User: The target is a bacterial CBS domain-containing protein, possibly just one domain of it, and the binder is a nanobody.

Target sequence: MLKAKDLMTKDVITISPDATLADAIEILITKKISGMPVIDADKKMIGIISEKDILNFAFSGNLHNTKVKEAMTKNVTSFPPDADIDSITLAIGQHQFRRVPIVEDGKVLGIISRRDIIRVALQLGKK

Starting nanobody: DVQLQASGGGSVQAGGSLRLSCVASQNIKIFPLLGWYRQVPGSQRERVALIIDSSPTYAGSVEGRFTISRDNAKNSIYLQMNNLKPEDSAVYYCRALGSGDYWGQGTQVTVSS

Where is the site?

Model: It centres on a target helix carrying A22, D23, E26, I27, T30 and K31. Beside it lie the target's loop residues I13 to S16, D18, A19 and N65, and strand residue I39. Numbering runs sequentially along each chain, without an antibody scheme. All structures and outcomes here are computed, and none has been confirmed by experiment.

User: Where does the nanobody mutant P32V stand relative to the starting design?

Model: Behind it, by prediction. P32 in CDR1 rests against the target's I13 and I27. With valine no reliable pose emerges, so contacts cannot explain the loss, and proline stays.

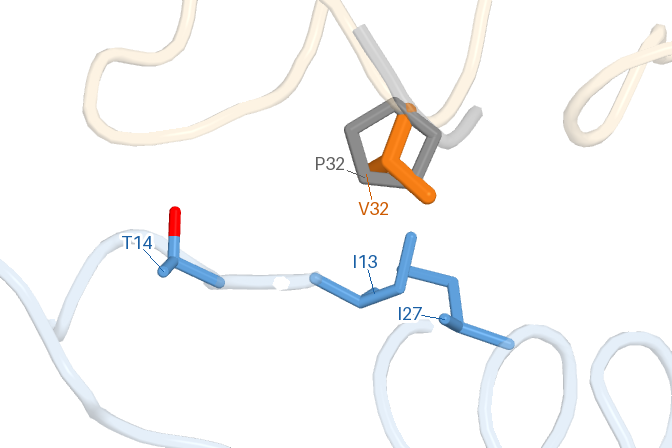
P32V near target I13, T14 and I27, with the old side chain gray, the new one orange and target residues blue. Each close-up shows one of several predicted models, with close polar atoms joined by dashes; the description keeps to bonds found in a majority of the models.

User: How does I52Q with S55L fare?

Model: It is predicted to fare worse. In CDR2, I52 lies against target E26, I27, T30 and K31, while S55 only grazes T30. The mutant's placement is uncertain. Glutamine may suit that snug position poorly, but the two effects cannot be separated.

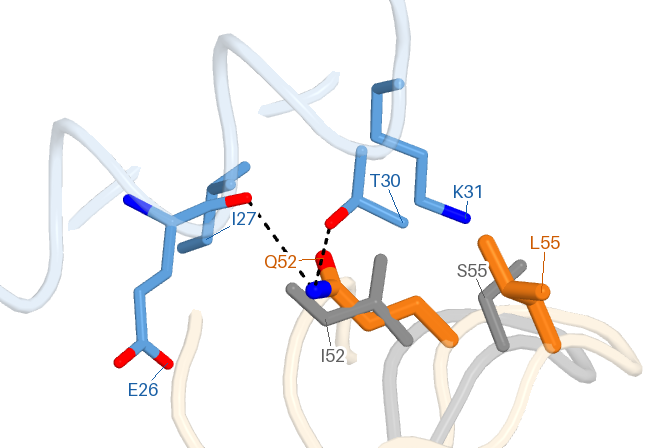
I52Q and S55L beside target E26, I27, T30 and K31.

User: Does S55Q push affinity up or down?

Model: Neither direction, the prediction suggests. The longer glutamine settles against target T30, which serine hardly reaches, yet the added contact brings no clear benefit. The starting design remains the current lead.

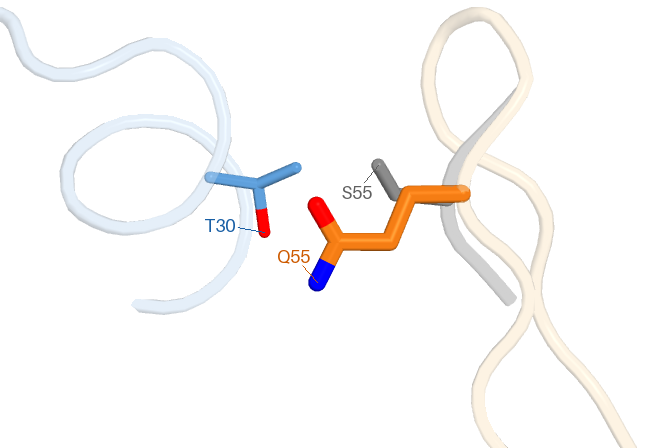
S55Q beside target T30.

User: Does I52N leave affinity intact?

Model: No, predicted affinity drops. Isoleucine covers target I27 and the carbon-rich parts of E26, T30 and K31, whereas asparagine yields no dependable pose. A polar amide is probably a poor substitute on this nonpolar patch.

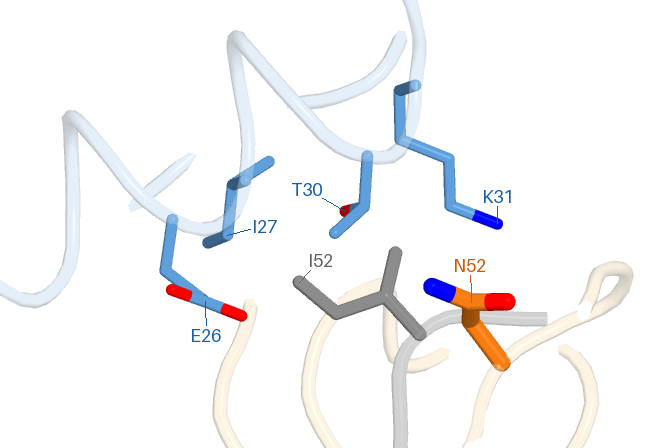
I52N with target E26, I27, T30 and K31.

User: Where does R95M stand against the current lead?

Model: Behind it in predicted binding. R95 in CDR3 forms a salt bridge with target D23, and the mutant cannot be placed with confidence. Methionine is long but uncharged, so the missing charge pair is a likely cause.

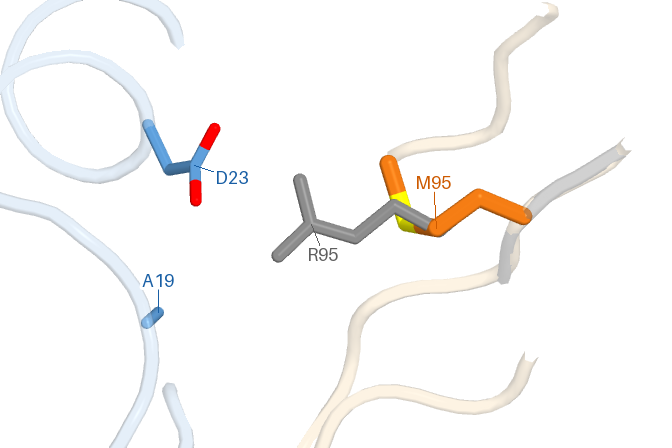
R95M laid onto the earlier design's pose, with target A19 and D23.

User: How does T57R fare against the target?

Model: It fares better in the prediction. T57 in CDR2 scarcely meets target E26, while arginine forms a salt bridge with it and a hydrogen bond to T30. Length and positive charge seem to suit this glutamate, which the nanobody's framework R47 also engages. This mutant becomes the current lead.

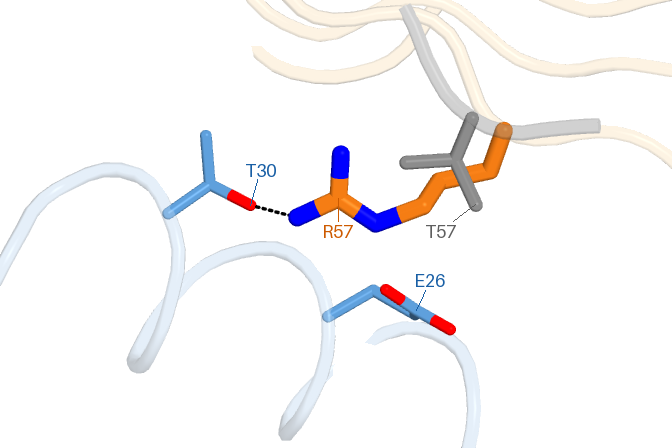
T57R with target E26 and T30.

User: Which way does R95S move affinity?

Model: Down, by a large predicted margin. Serine has neither the reach nor the charge to reproduce arginine's salt bridge with target D23, and no convincing pose results. Together with the methionine mutant, this suggests that the bridge anchors CDR3.

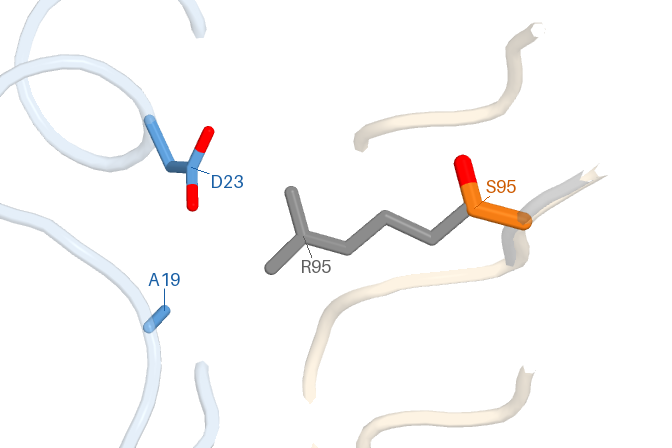
R95S superposed on the earlier design's pose, with target A19 and D23.

User: Is affinity unchanged by S99G?

Model: No, predicted affinity actually increases. S99 in CDR3 leans on target I39, whereas glycine makes a backbone hydrogen bond to target T14. Having no side chain may let the nanobody's loop bend closer to the target's. S99G joins T57R in the current lead.

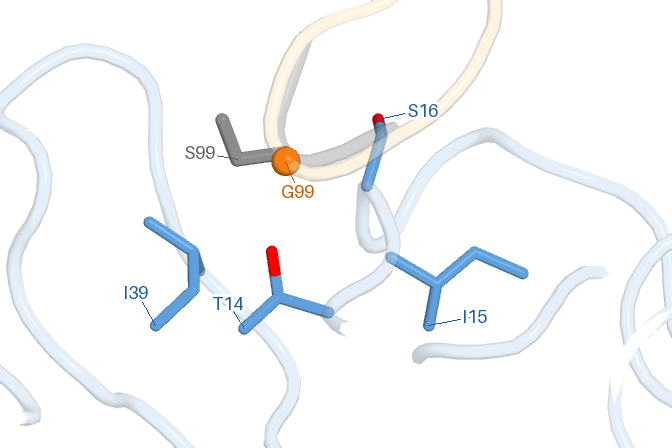
S99G with target T14, I15, S16 and I39.

User: Where does the double mutant I52F and R57G stand?

Model: Far behind the current lead, as modelled. Glycine removes the side chain that bonds to target E26 and T30, and phenylalanine puts a bulky ring where isoleucine fits against the helix. No trustworthy pose remains, and either replacement could be responsible.

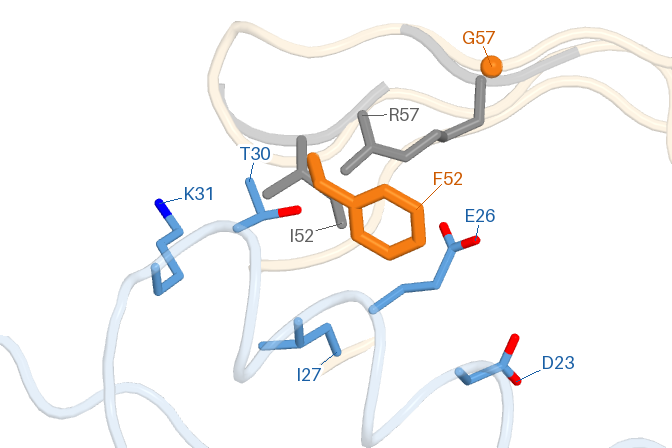
I52F and R57G with target D23, E26, I27, T30 and K31.

User: How does D53N fare by comparison with the current lead?

Model: It is expected to fare worse. D53 in CDR2 lies against target K31 and forms a salt bridge with it. Asparagine keeps the packing but offers a hydrogen bond instead. Since the two are similar in shape, the negative charge probably makes the difference.

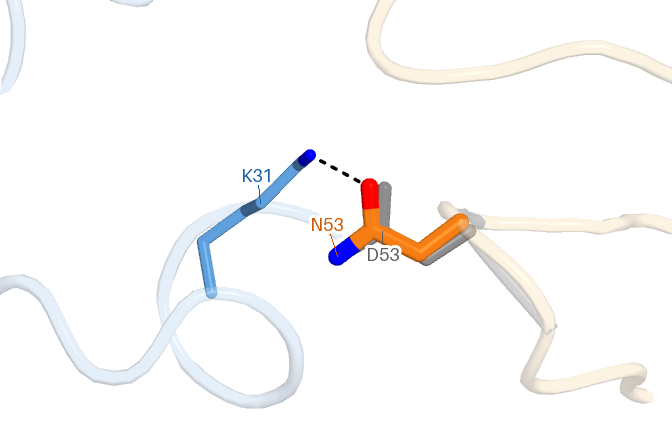
D53N beside target K31.

User: Does G98K raise or lower affinity?

Model: It lowers predicted affinity sharply. G98 in CDR3 makes a backbone-to-backbone hydrogen bond with target S16, and the lysine mutant has no well-defined pose. So close an approach may leave no room for a long side chain, or may need glycine's backbone freedom.

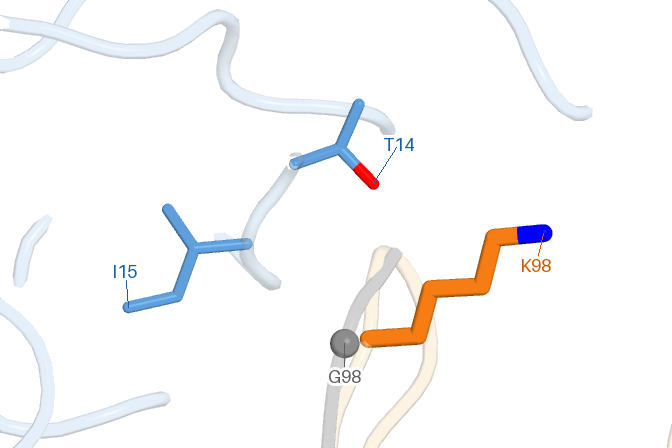
G98K near target T14 and I15.

User: Does P32V leave affinity intact when made on the current lead?

Model: Yes, predicted affinity is intact. Valine keeps proline's contacts with target I13 and I27 and adds K31, while the nanobody's L33 loses its packing against target D23. Perhaps R57 and G99 now steady the interface enough to tolerate a replacement that costs the starting design. With no gain, proline stays.

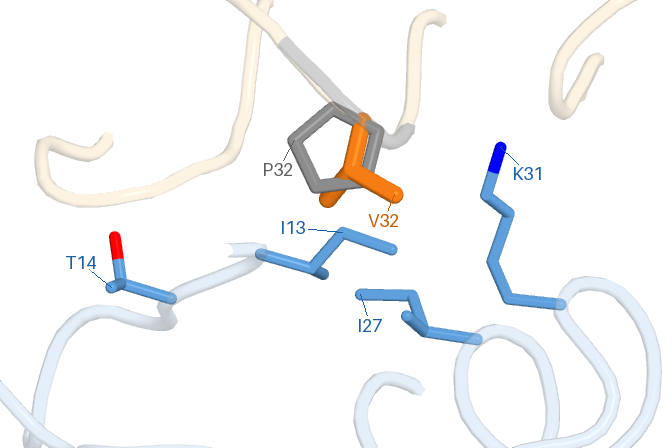
P32V with target I13, T14, I27 and K31.

User: Where does G99L stand in terms of binding?

Model: Far behind the current lead, by prediction. Leucine touches target I39 and K43, but glycine's backbone hydrogen bond to T14 is gone. The new packing apparently cannot make up for a close fit between the loops.

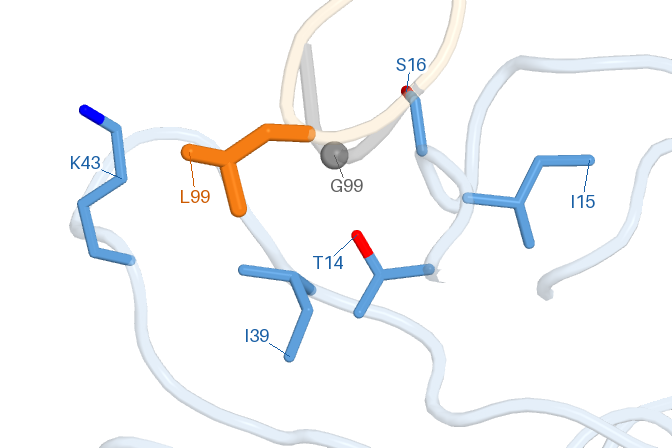
G99L with target T14, I15, S16, I39 and K43.

User: How do I52T and G99R fare together?

Model: Much worse, in the prediction. Threonine offers less nonpolar surface to the target helix around I27, and arginine adds bulk where glycine bonds to target T14. The pose is unresolved, and neither replacement can be singled out.

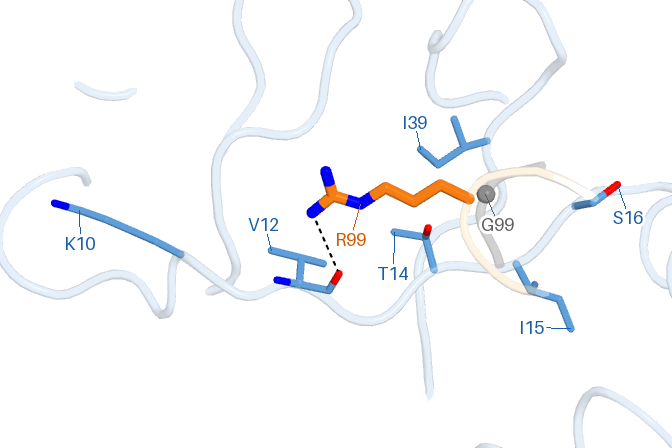
G99R with target K10, V12, T14, I15, S16 and I39.

User: Does I52T with G99K send affinity up or down?

Model: Steeply down, as computed. The same helix packing and the same bond to target T14 are at stake, and again no reliable pose appears. Both double mutants share I52T, so they do not show what a positive charge at nanobody position 99 does alone.

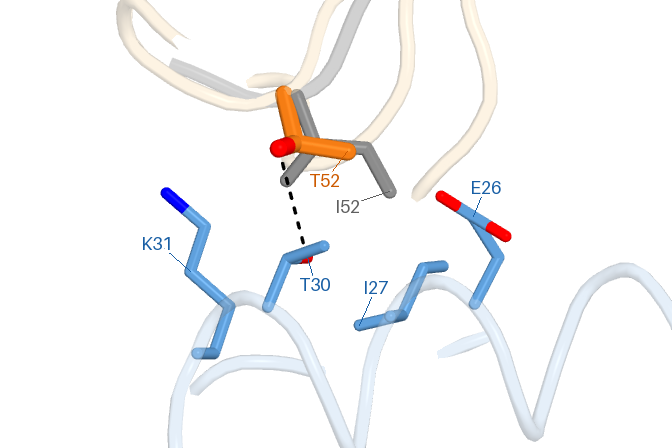
I52T with target E26, I27, T30 and K31.

User: Does G99N alone preserve affinity?

Model: No, predicted affinity falls a long way. Asparagine rests on target I39 and gives up the backbone bond to T14. Serine, leucine and asparagine all touch I39 and all trail glycine, which suggests that the trouble is having a side chain here, whatever its polarity.

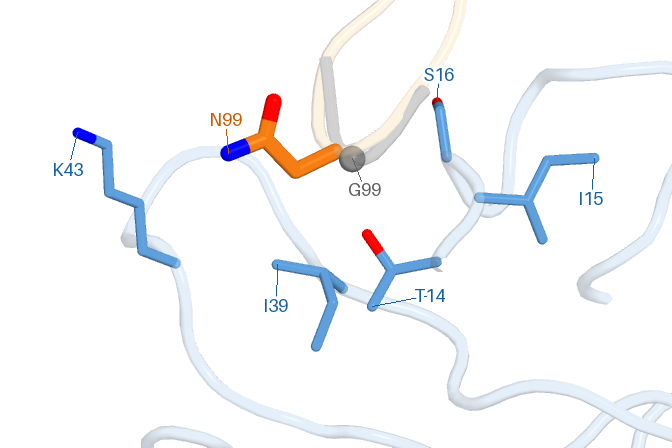
G99N with target T14, I15, S16, I39 and K43.

User: Where does S55T with D101N stand?

Model: Ahead of the current lead in predicted binding. T55 in CDR2 sits against target T30, which serine only brushes. In CDR3, D101 skims target S16, and N101 lightly touches S16, D18 and A19. Threonine's extra methyl may improve packing, and asparagine may ease repulsion near the acidic D18, but neither effect is isolated. Both replacements are carried forward.

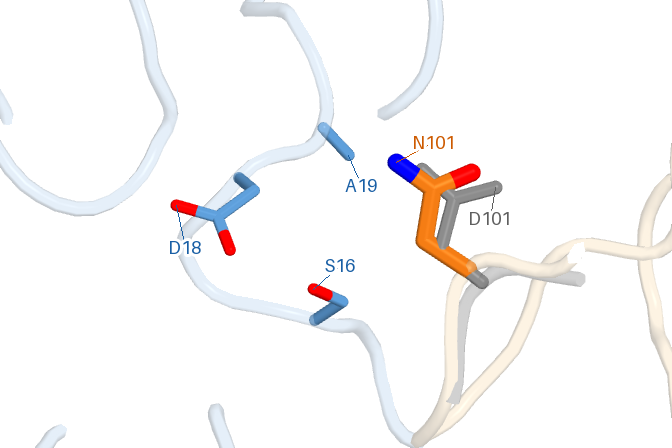
D101N with target S16, D18 and A19.

User: How does L97A fare?

Model: It is predicted to fare far worse. L97 in CDR3 nestles against target A19 and D23, while alanine holds no consistent contact with the target. Its lone methyl probably leaves a gap where the target's loop meets the helix.

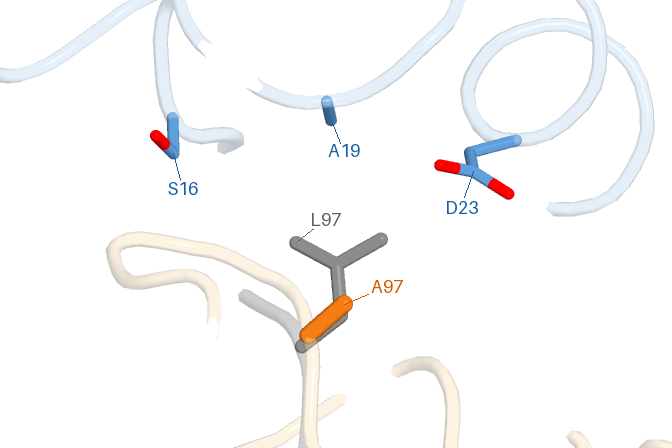
L97A with target S16, A19 and D23.

User: In which direction does L33K push affinity?

Model: Down, and the predicted drop is large. L33 in CDR1 lies against target D23 and I27. Lysine keeps the I27 contact and forms salt bridges with D23 and E26, but the nanobody's R57 loses its own bridge to E26. Lysine may be competing for acids that already have partners, while paying to shed water in a spot suited to leucine.

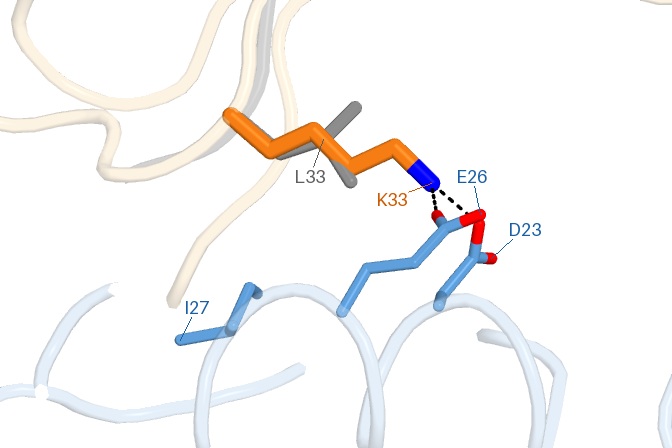
L33K with target D23, E26 and I27.

User: Which design is best overall?

Model: The one carrying S55T, T57R, S99G and D101N. It is predicted to bind far better than the starting nanobody, with moderate confidence in the modelled interface. Its R57 retains the salt bridge with target E26, though the hydrogen bond to T30 no longer appears.

Final sequence: DVQLQASGGGSVQAGGSLRLSCVASQNIKIFPLLGWYRQVPGSQRERVALIIDSTPRYAGSVEGRFTISRDNAKNSIYLQMNNLKPEDSAVYYCRALGGGNYWGQGTQVTVSS

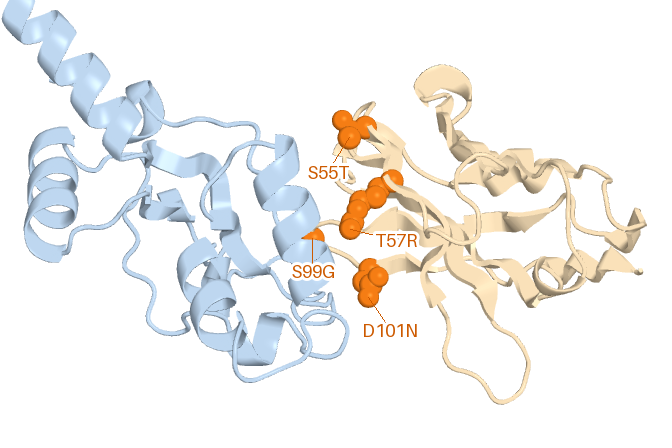
The whole final complex, with the target pale blue, the nanobody pale orange and side chains that differ from the start as orange spheres.

User: What does this target want from a binder?

Model: The predictions favor complementary charges along its helix: nanobody R95 for target D23, nanobody R57 alongside R47 for target E26, and nanobody D53 for target K31. Among those pairs they favor nonpolar packing, with the nanobody's I52 and L33 over target I27, and its L97 against target A19 and D23. At the target's loop they favor glycine at nanobody positions 98 and 99, whose backbones bond to target S16 and T14 respectively. The nanobody's T55 and N101 are favored as a pair, and proline is the safer choice at position 32, where tolerance of valine depends on the rest of the design.

They argue against neutralizing nanobody position 53 or 95, making 52 polar, shortening 97, or adding side chains at 98 and 99. They also disfavor lysine at 33, where new salt bridges come at the expense of an existing one.